# Mutating an antibody against an Aha1 family protein

The target is a bacterial Activator of Hsp90 ATPase 1 family protein: MKQIPSAPEIAIVSGDFEQFSPQELYDYFTQVDLLTQWWPKEAEIDLKVGGQYRMSWPENDWHLRGEYTALEPGVHLGFTWAWDHEPSNSLRKQVDIWFQPLFENGGRLAAHHGPFDTSENDQSSRQGIVEGWIHFGMRLAGLKDGNSE

The starting antibody Fv, numbered sequentially along VH and VL, is: VH: DVQLQESGPSLVKPSQTLSLTCSVTGDSIRRNYWSWIRKFPGNRLEYMGYVFSPPFTNYNPSLKSRISITRDTSKNQYYLDLNSVTTEDTATYYCANNDLYYWGQGTLVTVSA VL: DIVLTQSPATLSVTPGNSVSLSCRASQSVDKELHWYQQKSHESPRLLIKFASSLASGIPSRFSGSGSGTDFTLSINSVETEDFGMYFCQQSFGTLTTFGGGTKLEIK

Folding the sequences together gives this model.
């Protein structure tokens, strides 16, 4: 995955997954047993529009919560984004992930993540989000490379 | 099965706006990124840009002051507008999907006085 | 911009002989390099995706190799239907770019 140039208020990251169809990519975000193979260590999902989710990385004490805003299998996944360690009055962010065919058998995803204000702290958070998408996207791609241990 | 077809004028005068339409069948344009590419005389291909859900577009920096790519999901069409054309904009224009797997047939646009 | 340099510009070959076409990138594109064929009055057709994966319906006499900056399209035993233009295209950068093309013509 790689960062796509964008306004400072939004982070855009895109990745090409030759071994994953659009539907498979969507499933790796929405099925707990697939999602926990590459992204969070633990997850709970109520998969409906307005349904809530929780994701956790216990080793880092990272706990993410939100609700689903769009569920279109193999096409579009939307959800809100809030860390438990952030103040309760923090503005929730929105993530929209678009999935597309890549040639005959692959998939492309694009994650649109924001908004971010122009403050130094929030721009640092934006950079961290970009780095996180790139890091975990490599783990997702690696699940099918045949060299995984 | 996805099919793309370009339509628009074949002759445009210098300084005018070149406007083309891509009609898509076999898929909804709302879910994907959709591209314009052109081939100059001499067989040089240039990627012009793509459109996605507004405001998300990506344009070739060499064209960014002159290009606009828009869509109409109700008609399942997307559009190219290239402003202030010169004879150097004479080319065959193609619409294509985001991974450049499906292409339209191409339409030759000549810019001439 | 990532510049793709194709060589040679024109390649003359007798049918039945084998050829190799070169594409060199100005910076690494990993394996995100694709090959297209364009015959006269036709749209480009995908031949090879991701440097080496043959597209559906493409004859096995076509093959691709390389990664990073140096890529090769090979055609074993060229047939008369293979004459035309060949382009490489990269999808690694934020701006998609094409090579200048190689014209494959009968000797």
């Amino acid at each position: 995955m790689k960062q796509i140039p964008s306004a400072p208020e939004i982070a855009i990251v895109s990745g090409d997954f030759e071994q994953f169809s659009p539907q498979e990519l969507y499933d790796y975000f929405t099925q707990v047993d697939l999602l926990t193979q590459w992204w969070p260590k633990e997850a709970e999902i109520d998969l409906k529009v307005g349904g809530q989710y929780r994701m956790s990385w216990p080793e880092n004490d990272w706990h993410l919560r939100g609700e689903y805003t769009a569920l279109e299998p193999g096409v579009h996944l939307g959800f809100t984004w809030a860390w438990d360690h952030e103040p309760s009055n923090s503005l929730r962010k929105q993530v929209d992930i678009w999935f597309q065919p890549l040639f005959e058998n692959g998939g492309r995803l694009a994650a649109h993540h924001g908004p971010f204000d122009t403050s130094e702290n929030d721009q640092s958070s934006r950079q961290g989000i970009v780095e996180g998408w790139i890091h975990f996207g490599m783990r997702l791609a690696g699940l099918k490379d045949g060299n995984s241990e | 099965d996805v099919q793309l077809q370009e339509s628009g004028p074949s002759l445009v005068k210098p300084s005018q706006t070149l406007s083309l339409t891509c009609s898509v069948t076999g898929d909804s344009i709302r879910r994907n990124y959709w591209s314009w590419i052109r081939k100059f005389p001499g067989n040089r291909l240039e990627y012009m840009g793509y459109v996605f859900s507004p405001p998300f577009t990506n344009y070739n920096p060499s064209l960014k002051s002159r290009i606009s790519i828009t869509r109409d999901t109700s008609k399942n069409q997307y559009y190219l507008d290239l402003n202030s054309v010169t004879t150097e904009d004479t080319a065959t224009y193609y619409c294509a999907n985001n991974d450049l797997y499906y292409w339209g047939q191409g339409t030759l646009v000549t810019v001439s006085a | 911009d990532i510049v793709l340099t194709q060589s040679p510009a024109t390649l003359s070959v007798t049918p039945g002989n084998s050829v190799s076409l070169s594409c060199r990138a100005s910076q690494s594109v990993d394996k995100e390099l694709h090959w297209y064929q364009q015959k006269s009055h036709e749209s480009p057709r995908l031949l090879i995706k991701f440097a080496s994966s043959l597209a559906s319906g493409i004859p096995s006499r076509f093959s691709g190799s390389g990664s990073g900056t140096d890529f090769t399209l090979s055609i074993n035993s060229v047939e008369t239907e293979d004459f035309g233009m060949y382009f490489c295209q990269q999808s690694f950068g934020t701006l998609t770019t094409f090579g200048g093309g190689t014209k494959l013509e009968i000797k």

All structures and effects here are computed predictions, untested by experiment.

## Round 1

Does mutating VH Tyr33 to Glu and VL Thr94 to Trp give a stronger binder? Yes, it is predicted to be far stronger, and it becomes the parent.

VH Tyr33, in CDR-H1, only packed against target Gln100. Glu adds hydrogen bonds to it and a salt bridge with target Arg108. In CDR-L3, VL Thr94 touched target Pro5, while the larger Trp also covers Ile4. Either mutation, or both, could explain the gain.

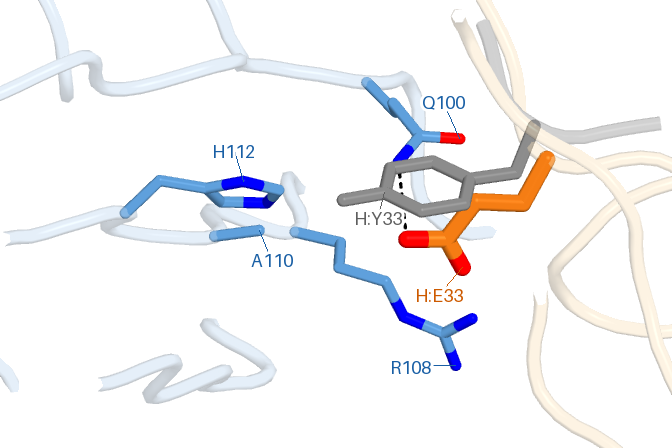
VH Tyr33 to Glu, with the old side chain gray, the new one orange, and target Gln100, Arg108, Ala110 and His112 blue. Throughout, dashed lines are the polar contacts of just the one model drawn; the discussion ignores those that don't recur across predictions.

## Round 2

How does VL Lys31 to Ile alter the interaction? The predicted interaction is greatly diminished, so the parent stays.

This CDR-L1 lysine has no lasting contact with the target, and the variant cannot be placed reliably. The contacts leave the loss unexplained.

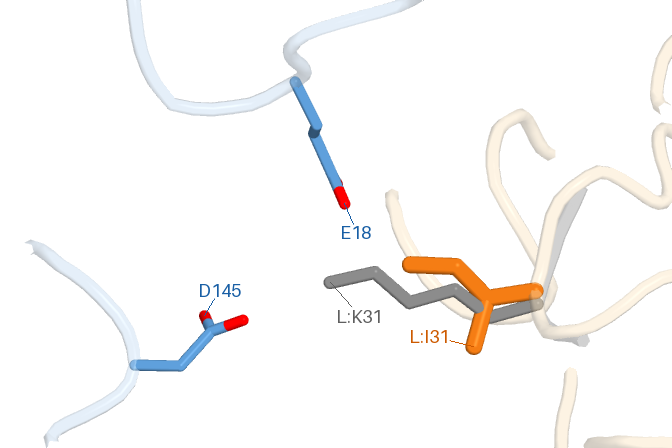
VL Lys31 to Ile, overlaid on the parent's pose, with target Glu18 and Asp145.

## Round 3

Is the VH Asp99 to Glu variant a weaker or stronger partner? Far weaker, the prediction suggests, and it is dropped.

In CDR-H3, Asp99 lies against target Leu102 and Phe103 and hydrogen-bonds to the Phe103 backbone. The variant has no dependable pose. Glu keeps the charge but adds a carbon, so reach probably matters here.

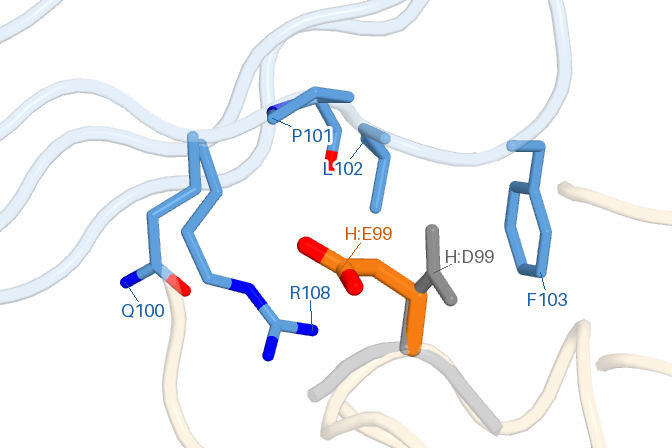
VH Asp99 to Glu, overlaid on the parent's pose, with target Leu102, Phe103 and Arg108.

## Round 4

Would VL Phe50 to Asn compromise the hold on the target? Yes, the modelled hold weakens severely, and Phe stays.

This CDR-L2 ring rests against target Glu18, Leu102 and Phe103. The variant's position is uncertain, but small, polar Asn seems a poor replacement for that broad nonpolar surface.

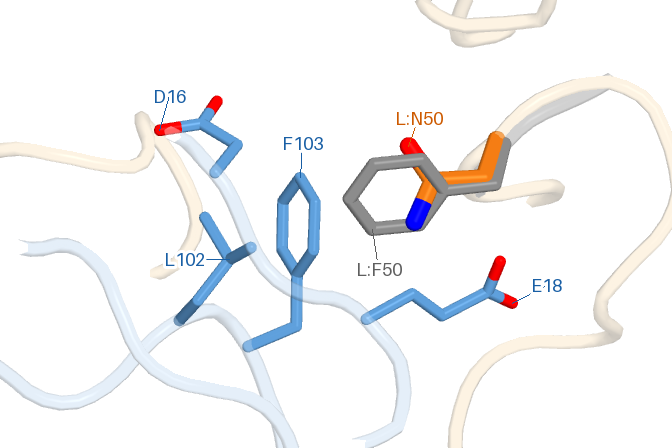
VL Phe50 to Asn, overlaid on the parent's pose, with target Glu18, Leu102 and Phe103.

## Round 5

Is VL Lys49 to Leu beneficial for engaging the target? No, it is predicted to be highly detrimental and is discarded.

Although a framework residue, Lys49 touches target Phe103 and forms a salt bridge with Glu104. No reliable complex emerges with Leu, which could supply nonpolar contact but not the presumably important charge.

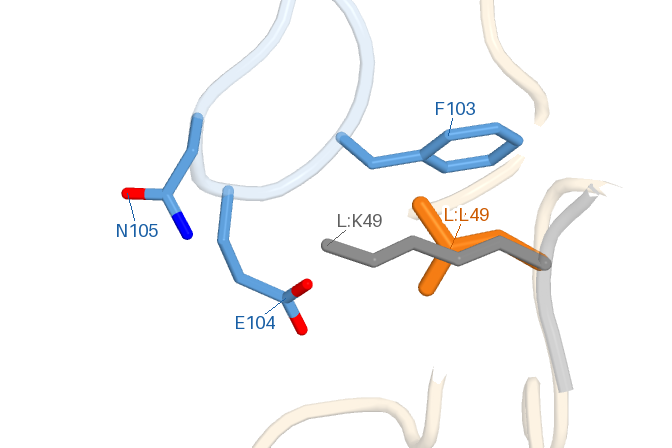
VL Lys49 to Leu, overlaid on the parent's pose, with target Phe103 and Glu104.

## Round 6

Is the VH Phe56 to Tyr variant a stronger binder? Yes, it is predicted to be stronger, and it becomes the parent.

Both rings pack from CDR-H2 onto target Ile10, Ile12 and His112, while VH Asn32 loses its contact with target Gln100. The added hydroxyl shows no partner in this structure, so the contacts do not account for the gain.

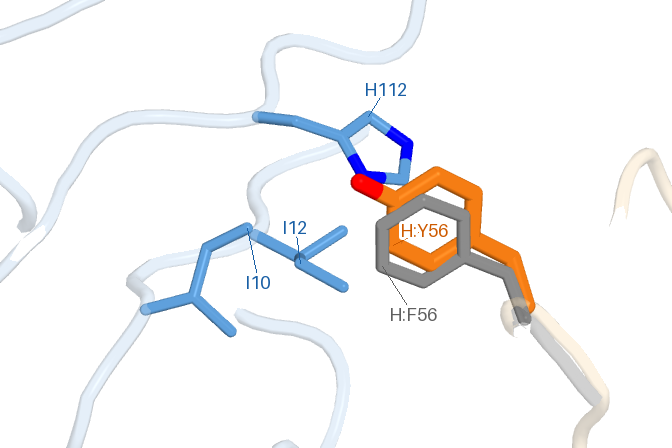
VH Phe56 to Tyr, with target Ile10, Ile12 and His112.

## Round 7

What does VL Phe50 to Tyr do to the interaction? The computed interaction is much diminished, and the parent is kept.

Tyr retains target Glu18 and Phe103 and hydrogen-bonds to Asp16, but gives up Leu102. VH Arg30 and VL Ser56 gain polar contacts, whereas the VL Lys49 salt bridge to target Glu104 and the VL Ser53 hydrogen bond to target Glu18 disappear. Like Asn, Tyr brings polarity to a site that seems to prefer a plain hydrophobic ring.

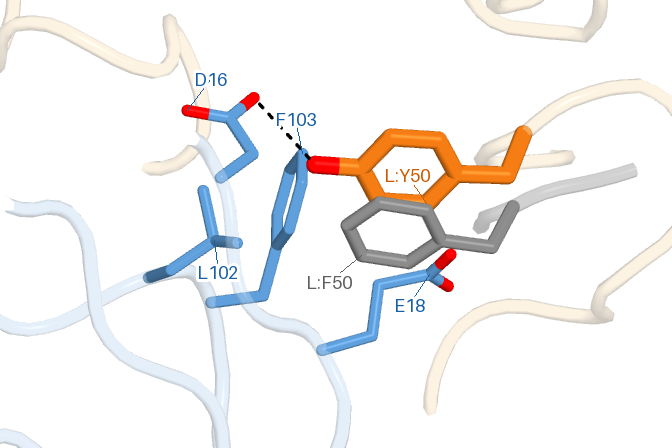
VL Phe50 to Tyr, with target Asp16, Glu18, Leu102 and Phe103.

## Round 8

Do VL Lys49 to Glu and VL Phe92 to Tyr make a weaker or stronger partner? Far weaker, by prediction, so neither is kept.

The variant has no trustworthy pose. VL Glu49 would face target Glu104 with a like charge, whereas VL Phe92, in CDR-L3, only grazed target Lys2. Losing the salt bridge is a plausible cause, as in round 5, but the two effects cannot be separated.

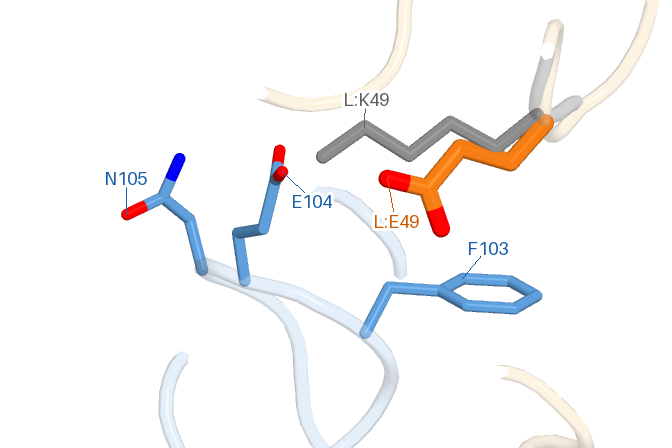
VL Lys49 to Glu, overlaid on the parent's pose, with target Phe103 and Glu104.

## Round 9

Would VL Gly93 to Ser loosen the hold? Yes, the predicted hold is weaker, and Gly remains.

Either residue merely brushes target Lys2, and VH Arg30 and Asn32 actually gain contacts. The contacts offer no explanation, though CDR-L3 may benefit from glycine's backbone freedom.

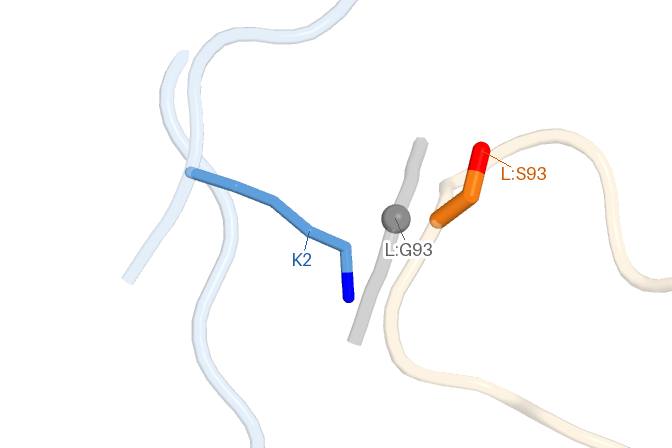
VL Gly93 to Ser, with target Lys2.

## Round 10

Can VH Asn98 to Gly be regarded as beneficial? Yes, predicted binding improves, making this the new parent.

Asn98, in CDR-H3, hydrogen-bonded to target Gln100 and the Pro101 backbone. Gly keeps only the bond from its own backbone to target Arg108. Elsewhere, VH Asn32 regains target Gln100, VH Pro54 meets target Trp98, and VH Tyr56 trades target Ile10 for a hydrogen bond to the Pro5 backbone. Removing the side chain may let the VH loops settle better.

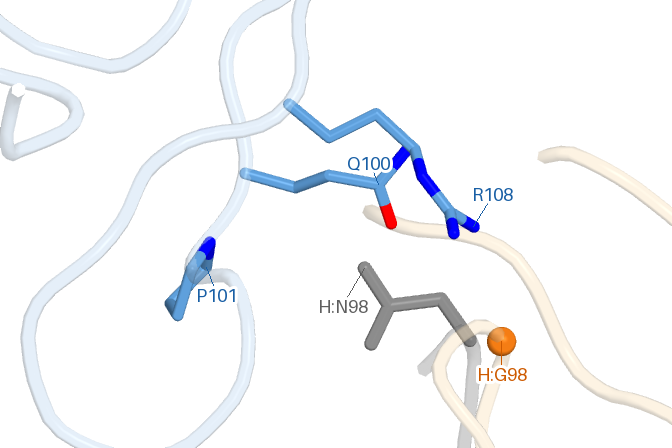
VH Asn98 to Gly, with target Gln100, Pro101 and Arg108.

## Round 11

Is the VL Glu32 to Tyr variant a stronger binder? No, it is predicted to be far weaker and is set aside.

Glu32, in CDR-L1, sits near the like-charged target Asp16, and Tyr replaces that apparent repulsion with packing. However, VH Arg31 loses its salt bridge to target Glu72, and VH Tyr56 and Gly98 lose their hydrogen bonds to target Pro5 and Arg108. The bulky ring may shift the whole fit.

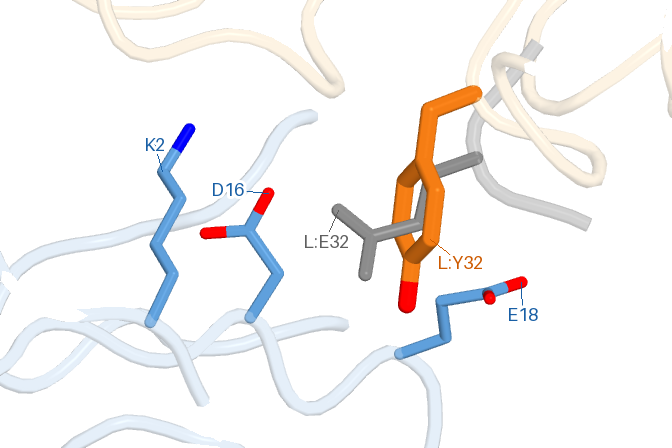
VL Glu32 to Tyr, with target Lys2, Asp16 and Glu18.

## Round 12

How does combining VL Glu32 to Tyr with VL Phe92 to Tyr alter the interaction? It is greatly diminished in the prediction, and both are dropped.

VL Tyr32 again lies against target Asp16, and the VL Tyr92 backbone hydrogen-bonds to target Lys2. VH gains some contacts but loses others, including the Arg31 salt bridge. VL Tyr32 alone already caused a large loss, and the second mutation does not rescue it.

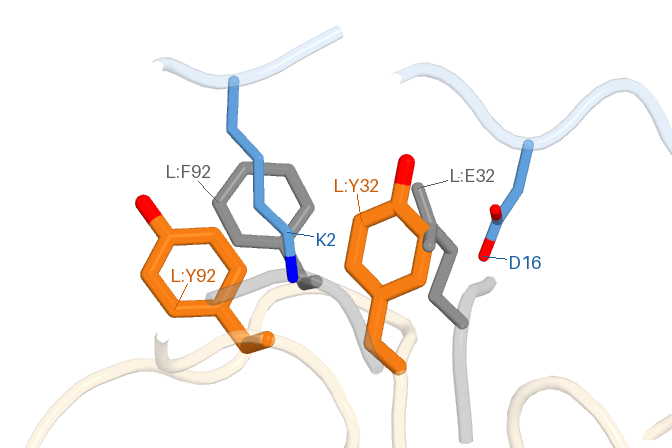
VL Glu32 to Tyr and VL Phe92 to Tyr, with target Lys2 and Asp16.

## Round 13

Do VL Lys31 to His and VL Ala55 to Leu yield a weaker or stronger partner? The prediction is far weaker, leaving the parent in place.

VL Lys31 had no stable contact, and VL Ala55, in CDR-L2, scarcely reached target Glu104. The variant cannot be positioned with confidence. Leu might crowd that target loop, but round 2 makes losing the lysine suspect too.

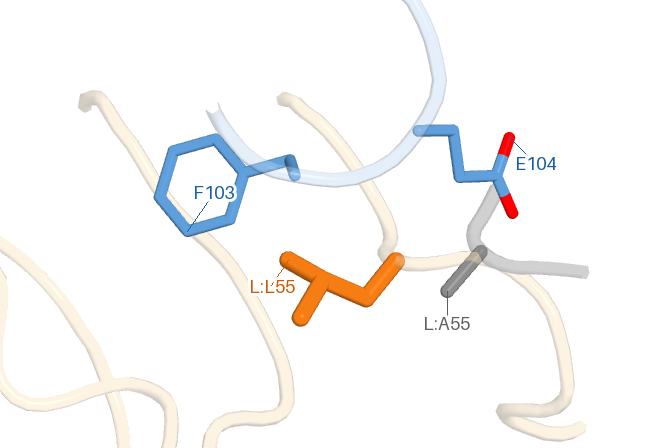
VL Ala55 to Leu, with target Phe103 and Glu104.

## Round 14

Would VH Gly98 to Asn with VL Phe50 to Gln compromise the hold? Yes, the computed hold suffers greatly, and neither carries forward.

No reliable pose results. The first mutation undoes round 10, and the second removes the ring from target Leu102 and Phe103. Both probably contribute, in unknown shares.

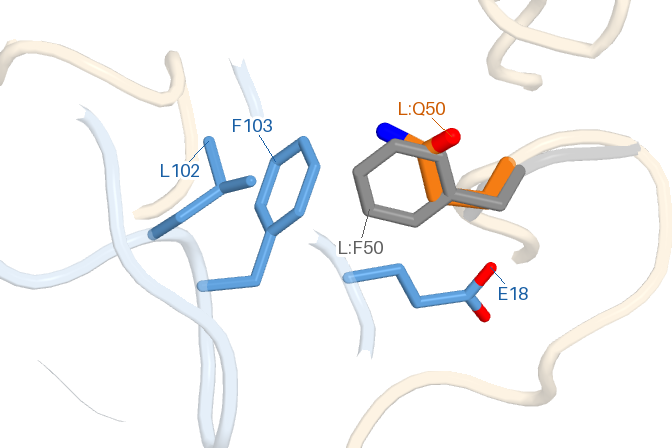
VL Phe50 to Gln, overlaid on the parent's pose, with target Glu18, Leu102 and Phe103.

## Round 15

Is returning VL Trp94 to Thr beneficial? No, it is predicted to be strongly detrimental, so Trp stays.

Thr still touches target Pro5 but misses Ile4, and VH Tyr56 loses its hydrogen bond to the target Pro5 backbone. This isolates one mutation from round 1: Trp matters in its own right, probably by covering both hydrophobic residues.

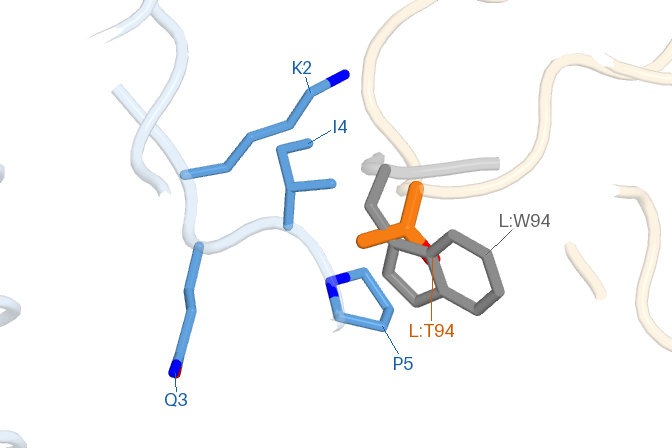
VL Trp94 to Thr, with target Ile4 and Pro5.

## Round 16

Is the VH Asp99 to Met variant a stronger binder? No, its predicted binding is much weaker, and Asp is retained.

The variant's placement is unresolved. Met might seem suited to target Leu102 and Phe103, but it lacks the carboxylate and, like Glu, is longer than Asp. The site appears to favor a short polar group at the target backbone.

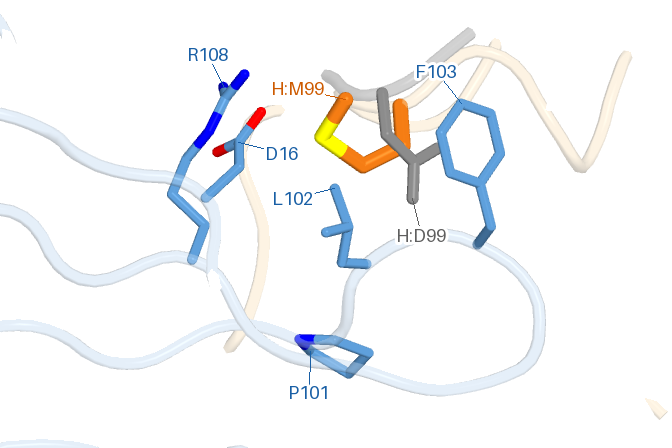
VH Asp99 to Met, overlaid on the parent's pose, with target Leu102, Phe103 and Arg108.

## Round 17

How does VH Asn58 to Phe alter the interaction? The predicted interaction is about unchanged, so the parent stands.

Both side chains pack from CDR-H2 against target Ile4. The ring finds no additional partner, and VH Phe52 loses contact with target His112, which may offset any benefit.

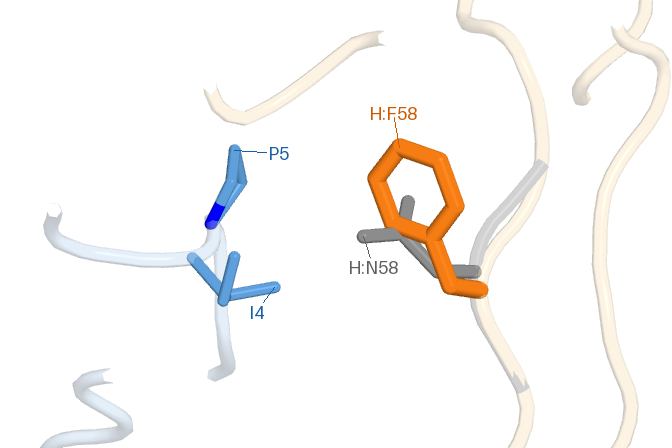
VH Asn58 to Phe, with target Ile4 and Pro5.

## The best design and what the target favors

The round 10 parent is best overall, with a confidently modelled interface and far stronger predicted binding than the start. It carries VH Tyr33 to Glu, VH Phe56 to Tyr, VH Asn98 to Gly and VL Thr94 to Trp: VH: DVQLQESGPSLVKPSQTLSLTCSVTGDSIRRNEWSWIRKFPGNRLEYMGYVFSPPYTNYNPSLKSRISITRDTSKNQYYLDLNSVTTEDTATYYCANGDLYYWGQGTLVTVSA VL: DIVLTQSPATLSVTPGNSVSLSCRASQSVDKELHWYQQKSHESPRLLIKFASSLASGIPSRFSGSGSGTDFTLSINSVETEDFGMYFCQQSFGWLTTFGGGTKLEIK

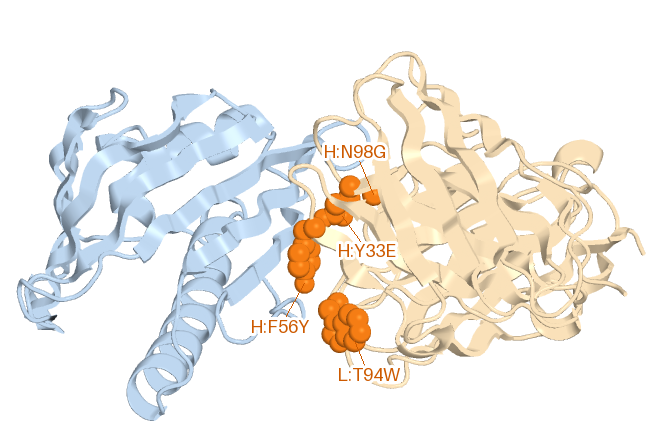
The final complex, with the target pale blue, the binder pale orange and the mutated side chains as orange spheres.

The predictions favor a close fit around the target's Leu102, Phe103 and Glu104: a nonpolar ring at VL Phe50, a positive charge at VL Lys49, and a short acid at VH Asp99. They also favor a large aromatic, VL Trp94, over target Ile4 and Pro5, along with Tyr at VH position 56 and Gly at VH position 98. VH Glu33 complements target Gln100 and Arg108, though it was never tested alone.

They disfavor polar replacements for VL Phe50, longer side chains at VH Asp99, removing the VL Lys49 charge, and Tyr in place of VL Glu32. VL Lys31 and Gly93 are also best left alone, although they make little direct contact.